Nanobody variants against an AsnC/Lrp ligand binding domain protein

The target is the transcription regulator AsnC/Lrp ligand binding domain-containing protein.

Target sequence: MVLQRRRRTLIKVYVLVVAEPGSDKKVAQALREMPEVTNVHEVMGPYDVVVEFQVETMQEVPPILTERIRTVDGIESTTSLVTLPD

Starting nanobody, numbered sequentially rather than by an antibody scheme: QLQLVESGGGLVQPGGSLRLSCEASGFTYRRSVTAWYRQAPGKQRELVAMIISPGNAFYADSVKGRFTISRDNAKNTVYLQMNSLRPEDTAIYYCAKHVPISKYFEKTYWGKGTPVTVSS

Backbone model:
Amino acid sequence: MVLQRRRRTLIKVYVLVVAEPGSDKKVAQALREMPEVTNVHEVMGPYDVVVEFQVETMQEVPPILTERIRTVDGIESTTSLVTLPD
Amino acid sequence: QLQLVESGGGLVQPGGSLRLSCEASGFTYRRSVTAWYRQAPGKQRELVAMIISPGNAFYADSVKGRFTISRDNAKNTVYLQMNSLRPEDTAIYYCAKHVPISKYFEKTYWGKGTPVTVSS
Repeated sequence: MVLQRRRRTLIKVYVLVVAEPGSDKKVAQALREMPEVTNVHEVMGPYDVVVEFQVETMQEVPPILTERIRTVDGIESTTSLVTLPD
Repeated sequence: QLQLVESGGGLVQPGGSLRLSCEASGFTYRRSVTAWYRQAPGKQRELVAMIISPGNAFYADSVKGRFTISRDNAKNTVYLQMNSLRPEDTAIYYCAKHVPISKYFEKTYWGKGTPVTVSS
């Protein structure tokens, strides 16, 4: 076990990002520096970047989206998908 | 007026397999993600799998290695192949299409759902 005290079942959230032209690497790097973010994937297709983060409660999700992710310079649009723990 | 129709649900024994289909009709969005969600009784609807583009599919940890999402563009259909089914996979499965509108707004279209029961 990895270990984390007080670890509970975590909620994983995916945020799909469309970056402004030429900004996908800058956006990906800024997202990788966020402590809540567990993975950042640069992808080909209708989206440029996929961000994964985990939270303990659903109430934590909106502030991360509005105050952290969506404040990153170079983001054109976002789509959020939530995976709930079993 | 995008419409999504799920099919392929049913009753299956533990360890069995089912293939769900989500056929899209109507308006086509240039940027979208198709995802499968499920909702068990008394639980919140959860993301199961999503496909962004060929080779870019993502899965909930509880289904990795057992479920595969795929897309057939010629048929406007997204599939969820469910193998090694367990009783905890019992749920109504919903197809969804997420469409980005802006930095702050997105639109999600939902199918009506197809029930899956895994029971001996």

Every structure and binding outcome here is a computed prediction, with no affinity measurement behind it.

The first mutant is P54G+E106Q, which removes a proline from the binder's CDR2 and a negative charge from its CDR3. The starting design has no reliable placement on the target, so neither old residue can be assigned a partner. Predicted binding is essentially unchanged. The mutant cannot be placed either, and the start remains the incumbent.

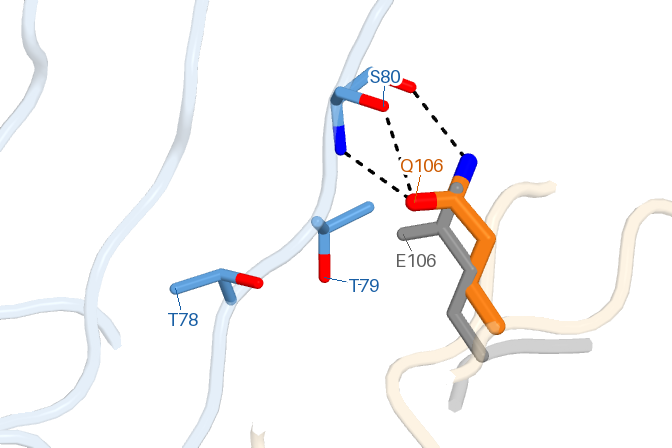
E106Q near target T78, T79 and S80, with the old side chain gray, the new one orange and target residues blue, as in all the close-ups. Only one of the repeated predictions is pictured each time, with dashes for its possible hydrogen bonds; some don't hold up in repeat predictions, and the text doesn't count them.

V33F+F58Q puts an aromatic ring into CDR1 and trades one in CDR2 for a polar amide, again at positions without defined contacts. Computed binding goes down. There is no trustworthy pose to explain the loss, and the effects of the two replacements cannot be separated.

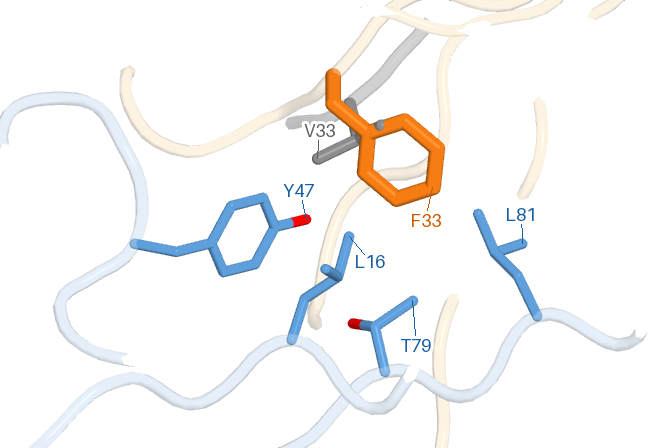
V33F beside target L16, Y47, T79 and L81.

P100L replaces a CDR3 proline, which likewise has no assignable partner, with leucine. The result is a large predicted gain, and this mutant becomes the incumbent. The nanobody now adopts a well-defined pose, with its L100 against target Y47. That hydrophobic contact may help, but so may simply losing proline, which restricts the backbone and has no amide hydrogen to donate.

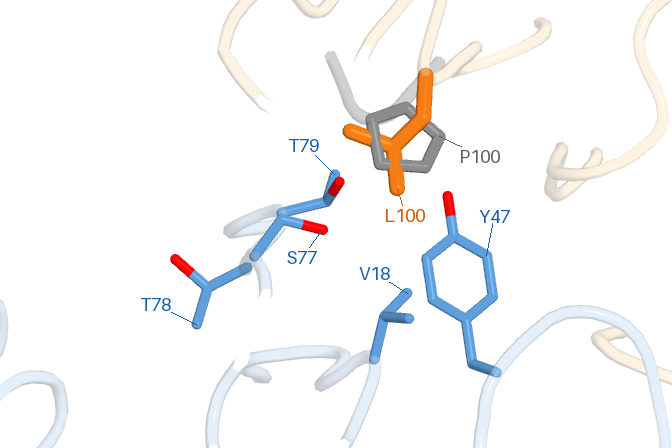
P100L among target V18, Y47, S77, T78 and T79.

P54G is now made alone, on the incumbent carrying L100. Binder P54 has no persistent contact with the target. Predicted binding is greatly reduced, and the pose becomes uncertain again. Since there is no direct contact to lose, the likely cause lies within the binder: proline may hold CDR2 in a useful shape that the much more flexible glycine cannot maintain.

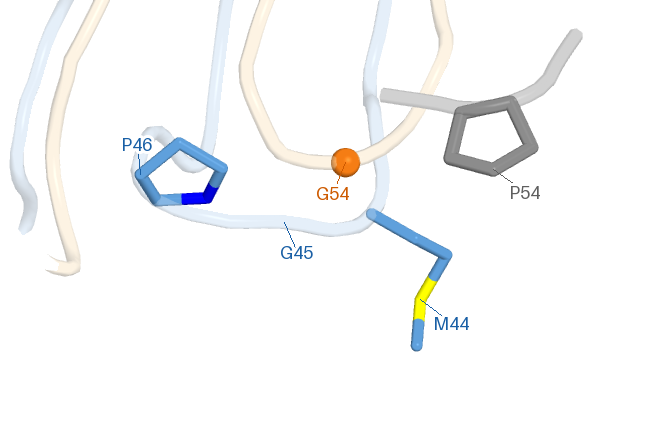
P54G, laid onto the incumbent's pose, near target M44, G45 and P46.

S53T+L100V introduces two beta-branched side chains. In the incumbent, S53 of CDR2 hydrogen bonds to the backbone of target M44, while L100 rests on target Y47. The pair brings a large predicted loss and leaves no dependable pose. Branching close to the backbone could disturb either loop, though this mutant alone cannot say which matters more.

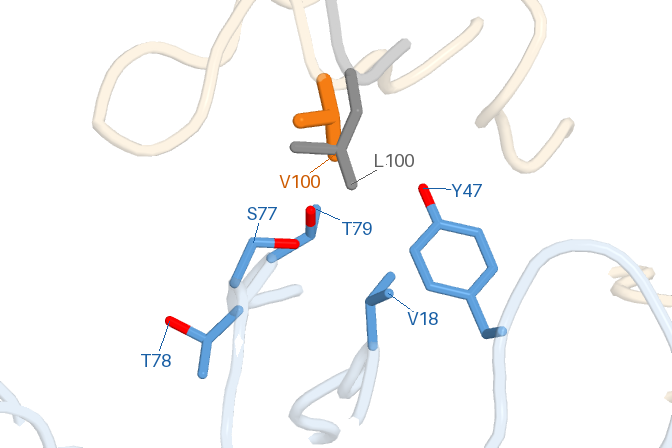
L100V, from the double mutant, with target V18, Y47, S77, T78 and T79.

K103P puts proline in place of a CDR3 lysine that lies against target E76. Computed binding stays about level, and the incumbent keeps its lysine. Proline also packs against E76, and a close approach of like charges between binder E46 and target D86 disappears. The lysine's positive charge seems to contribute little, despite its acidic neighbor.

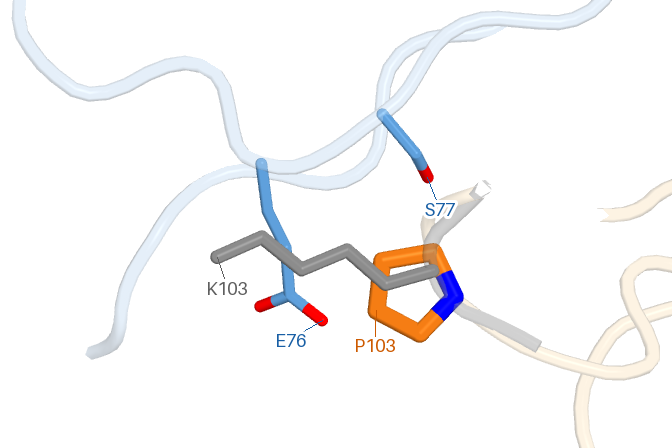
K103P next to target E76 and S77.

L100V by itself shortens the CDR3 side chain that leans on target Y47. Predicted binding is reduced. Valine still reaches Y47, so the contacts offer no clear explanation. It may meet the ring less well, or its branched beta carbon may suit this stretch of loop less well than the unbranched one of leucine.

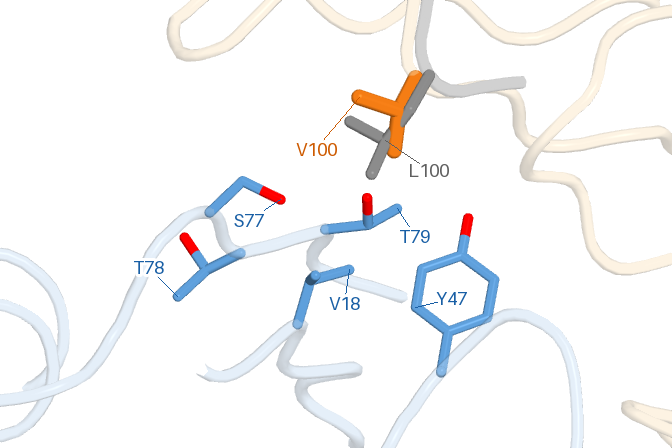
L100V alone, surrounded by target V18, Y47, S77, T78 and T79.

S53T, the other half of the earlier pair, adds a methyl group to the serine that bonds to the backbone of target M44. This too is a predicted loss. Threonine only grazes target M44, G45 and P46, and that bond is gone. Hydrogen bonds from the binder's Y59 backbone to target Y14 and from binder E106 to target T79 also vanish, suggesting that the extra bulk shifts the binder. Each half of S53T+L100V is thus unfavorable, and the combination more so.

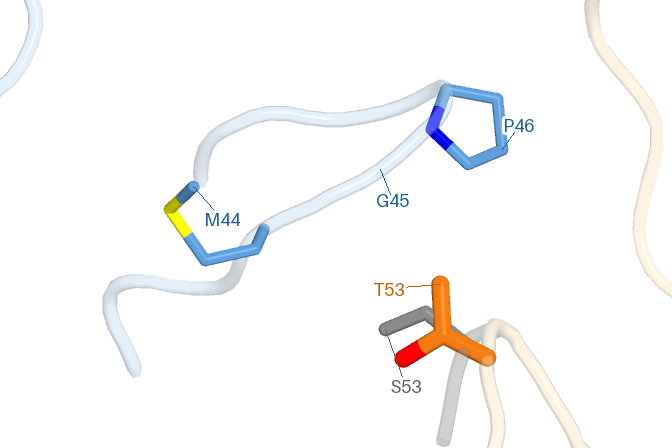
S53T against target M44, G45 and P46.

K103F swaps the lysine lying on target E76 for an aromatic ring. Computed binding falls. Phenylalanine contacts both E76 and S77 of the target, and binder E46 again loses its close approach to target D86. Since proline is tolerated, the missing charge is an unlikely cause. More probably, a large hydrophobic ring is a poor match for this polar patch.

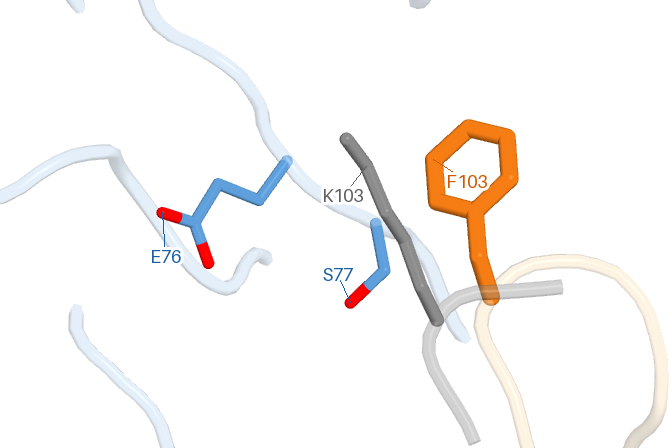
K103F alongside target E76 and S77.

M50F changes a CDR2 methionine that sits on target Y14, L16 and L81. Predicted binding is improved, and the new incumbent carries both F50 and L100. Phenylalanine keeps the same partners, although the hydrogen bond from binder E106 to target T79 is lost. A rigid ring plausibly fits this aromatic and aliphatic surface well, while giving up less freedom on binding than a flexible methionine does.

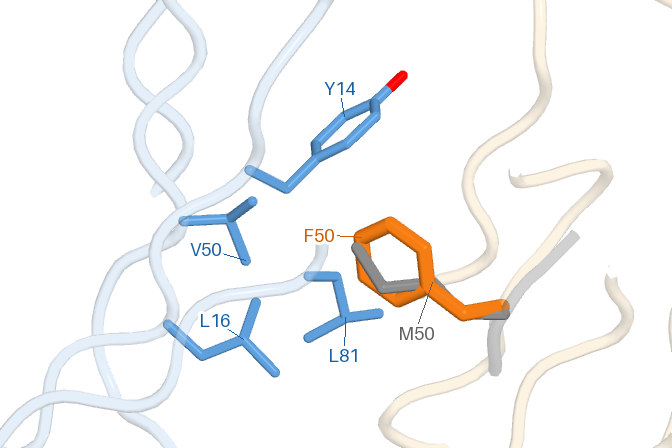
M50F facing target Y14, L16, V50 and L81.

P54G returns in the F50 background, where the proline still has no lasting target contact. Computed binding drops sharply. Glycine brushes target M44, and nearby binder I52 loses its packing against target P46. A large loss in both well-posed backgrounds strengthens the inference that P54 shapes CDR2 so that its neighbors can reach the target.

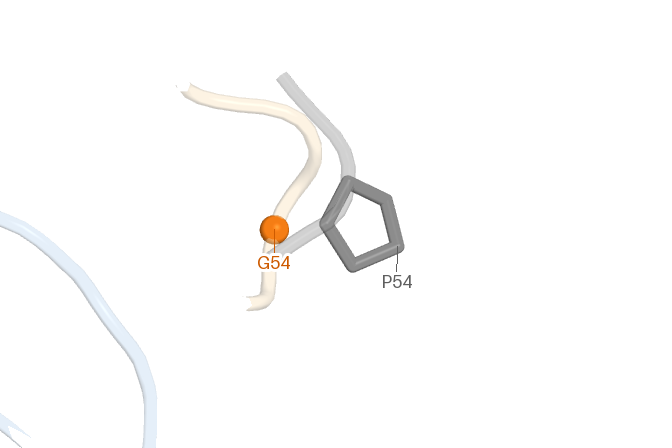
P54G, with no target residue close enough to be drawn.

L100H places an imidazole where leucine, in the present incumbent, only skims target V18, Y47, S77, T78 and T79. The outcome is a predicted loss. Histidine packs against target S77 and hydrogen bonds to it, so the contacts do not account for the result. Perhaps the new bond fails to repay the cost of partly burying a bulky polar ring.

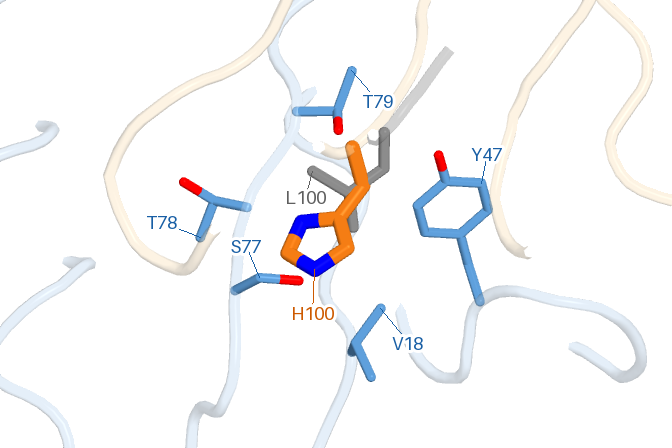
L100H amid target V18, Y47, S77, T78 and T79.

F50S substitutes a small hydroxyl side chain for the binder's ring on target Y14, L16 and L81. Predicted binding is severely reduced, and the nanobody can no longer be placed with confidence. Serine is presumably too small and too polar to cover this hydrophobic patch, which appears to anchor the complex.

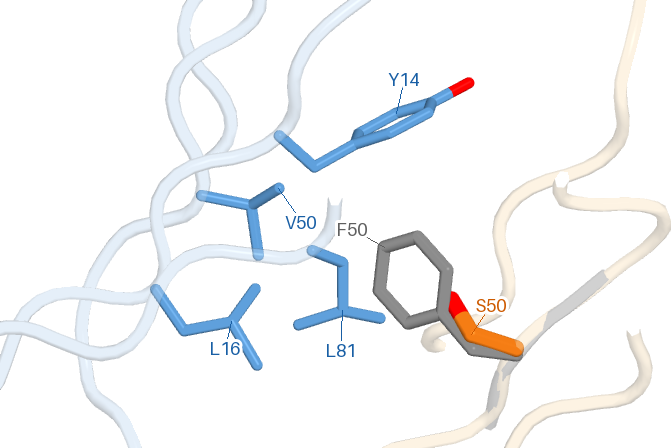
F50S, laid onto the incumbent's pose, with target Y14, L16, V50 and L81.

F50V exchanges the same ring, with its contacts to target Y14, L16 and L81, for a small aliphatic group. Computed binding is about the same, and F50 stays. Valine retains only target L81, and binder I52 comes away from target P46. Set beside serine, this suggests that nonpolar character matters more here than size, though the contacts do not explain why valine matches phenylalanine when methionine does not.

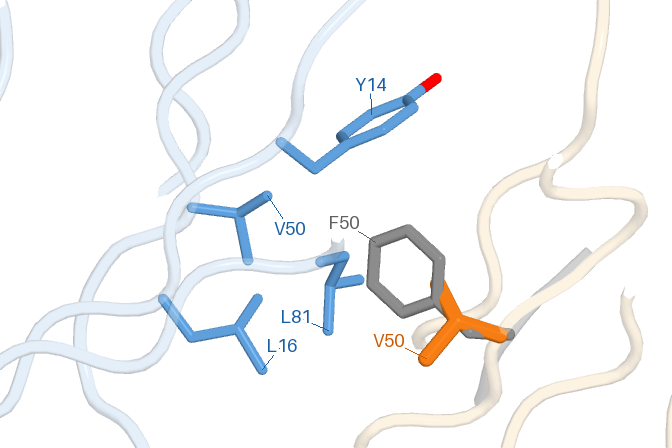
F50V opposite target Y14, L16, V50 and L81.

F50Y adds a hydroxyl to the ring that covers target Y14, L16 and L81. Computed binding goes down. Tyrosine meets the same residues, so the hydroxyl itself is the likely problem, either crowding the site or shedding water without finding a bonding partner. As with serine, a polar group seems unwelcome here.

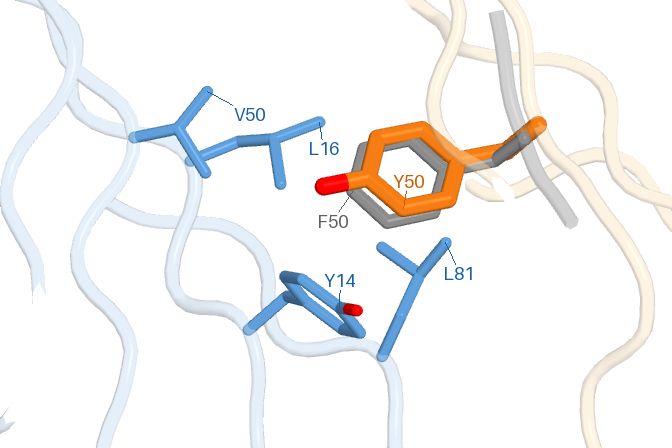
F50Y near target Y14, L16, V50 and L81.

R30M+L100S alters CDR1 and CDR3 together. Binder R30 makes only glancing contact with target P46, and L100 lies loosely among target V18, Y47, S77, T78 and T79. The pair gives a predicted gain, and both are carried into the incumbent. M30 has no consistent partner, whereas S100 hydrogen bonds to the backbone of target T78.

The surrounding interface rearranges as well. Binder R31 trades its hydrogen bond to the target's P46 backbone for a salt bridge with target E76, the binder's S32 backbone bonds to target Y47, and framework Y37 settles on target T83. Binder S53 lets go of target M44, and binder N56 of target V43. A small serine may let CDR3 sit closer to the target strand, but neither replacement is tested alone, so the credit belongs to the pair.

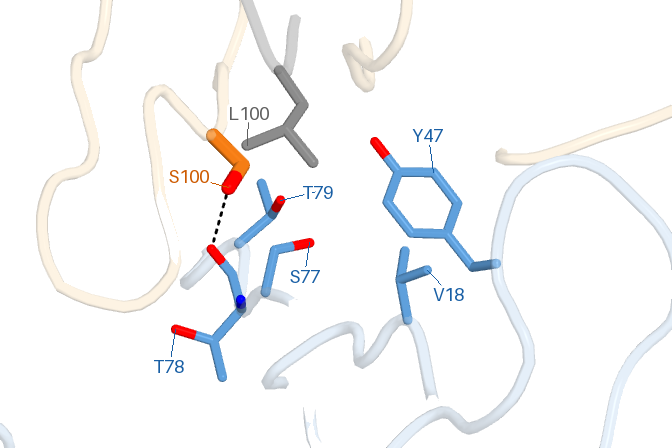
L100S with target V18, Y47, S77, T78 and T79.

F105K puts a positive charge in place of a CDR3 phenylalanine that only brushes target R70. Predicted binding is effectively unchanged, and the replacement is not kept. Lysine touches R70 just as lightly, as one would expect of a peripheral position. Meanwhile binder R31 gives up its salt bridge with target E76 and lies against target Y47, so it seems to have more than one useful arrangement.

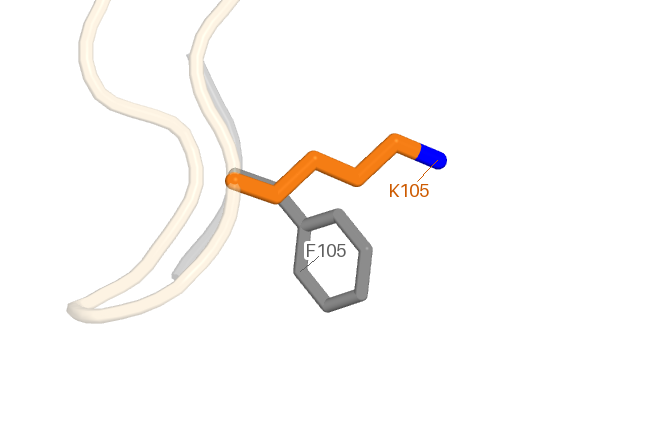
F105K, with no target residue near enough to appear.

R31S shortens the CDR1 arginine that packs against target V18 and pairs with target E76. A large predicted loss follows. Serine scarcely reaches target V18 and Y47. Binder S53 regains its bond to the target's M44 backbone, but framework Y37 and R45 leave target T83, and the salt bridge from binder D61 to target K12 breaks. Because F105K loses the E76 bridge without evident cost, arginine's reach and packing probably matter along with its charge, helping to set the angle of the whole nanobody.

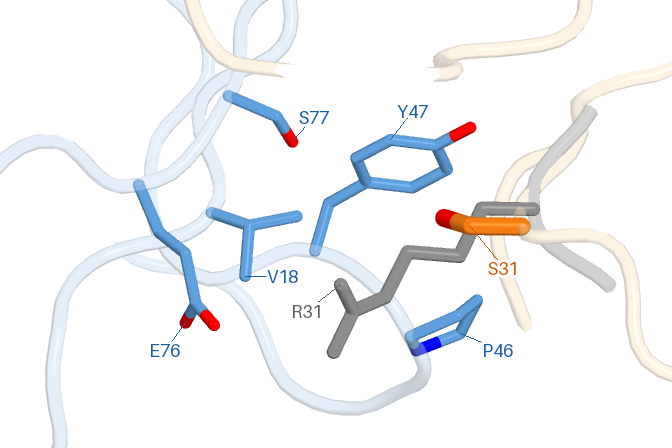
R31S among target V18, P46, Y47, E76 and S77.

F58Y+S100G adds a hydroxyl to the CDR2 ring lying on target Y14, H41 and V50, and removes the CDR3 side chain bonded to the backbone of target T78. Predicted binding is reduced. Y58 keeps target Y14 and V50 but loses H41, while G100 bonds through its backbone to target T79. Binder R31 gains contacts with target P46 and Y47, yet binder Y37 and R45 part from target T83, and D61 from target K12. Either the added hydroxyl or a looser CDR3 could be tilting the binder.

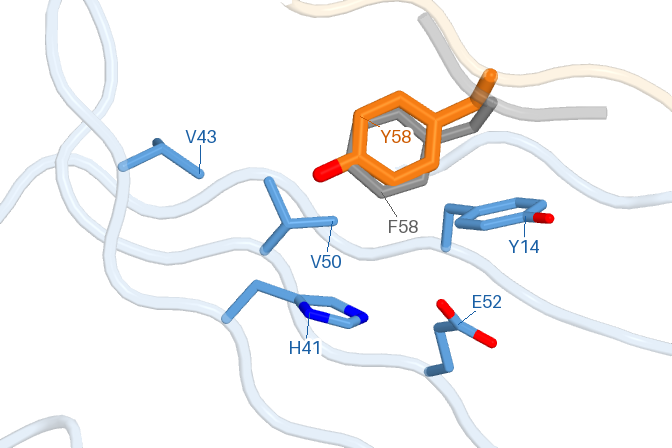
F58Y beside target Y14, H41, V43, V50 and E52.

The best design overall is the incumbent produced by R30M+L100S. It differs from the start by R30M+M50F+P100S, has a confidently modelled interface, and represents a large predicted gain over the starting nanobody.

Final sequence: QLQLVESGGGLVQPGGSLRLSCEASGFTYMRSVTAWYRQAPGKQRELVAFIISPGNAFYADSVKGRFTISRDNAKNTVYLQMNSLRPEDTAIYYCAKHVSISKYFEKTYWGKGTPVTVSS

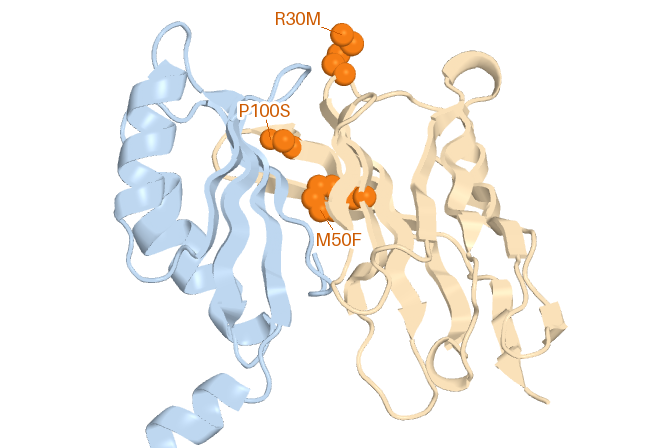
The whole final complex, with the target pale blue, the binder pale orange and the side chains that differ from the start as orange spheres.

The predictions favor a binder that covers target Y14, L16 and L81 with nonpolar side chains. Binder position 50 does best as phenylalanine or valine, supported by V33, L47, I52 and F58. Around this core, arginine is favored at binder position 31, where it reaches target V18 and E76. In the final model the framework also takes part, with Y37, R45 and W110 on target T83 and D61 paired with target K12.

Along the target strand from T78 to S80, the modelled interface relies on hydrogen bonds from binder H98, S100 and E106, with E106 also forming a salt bridge to target R70. At binder position 100, serine is favored, at least in company with M30, and leucine is preferred to valine, histidine and proline. Proline is worth keeping at 54 even without a direct contact, and serine is preferred to threonine at 53.

The predictions argue against polar groups at binder position 50, glycine at 54, a short side chain such as serine at 31, and phenylalanine at 103. There is more latitude at the edge of the interface, where 103 accepts proline and 105 accepts lysine. Extra contacts alone do not ensure a predicted gain: the side chain apparently has to suit both the target surface and the loop that carries it.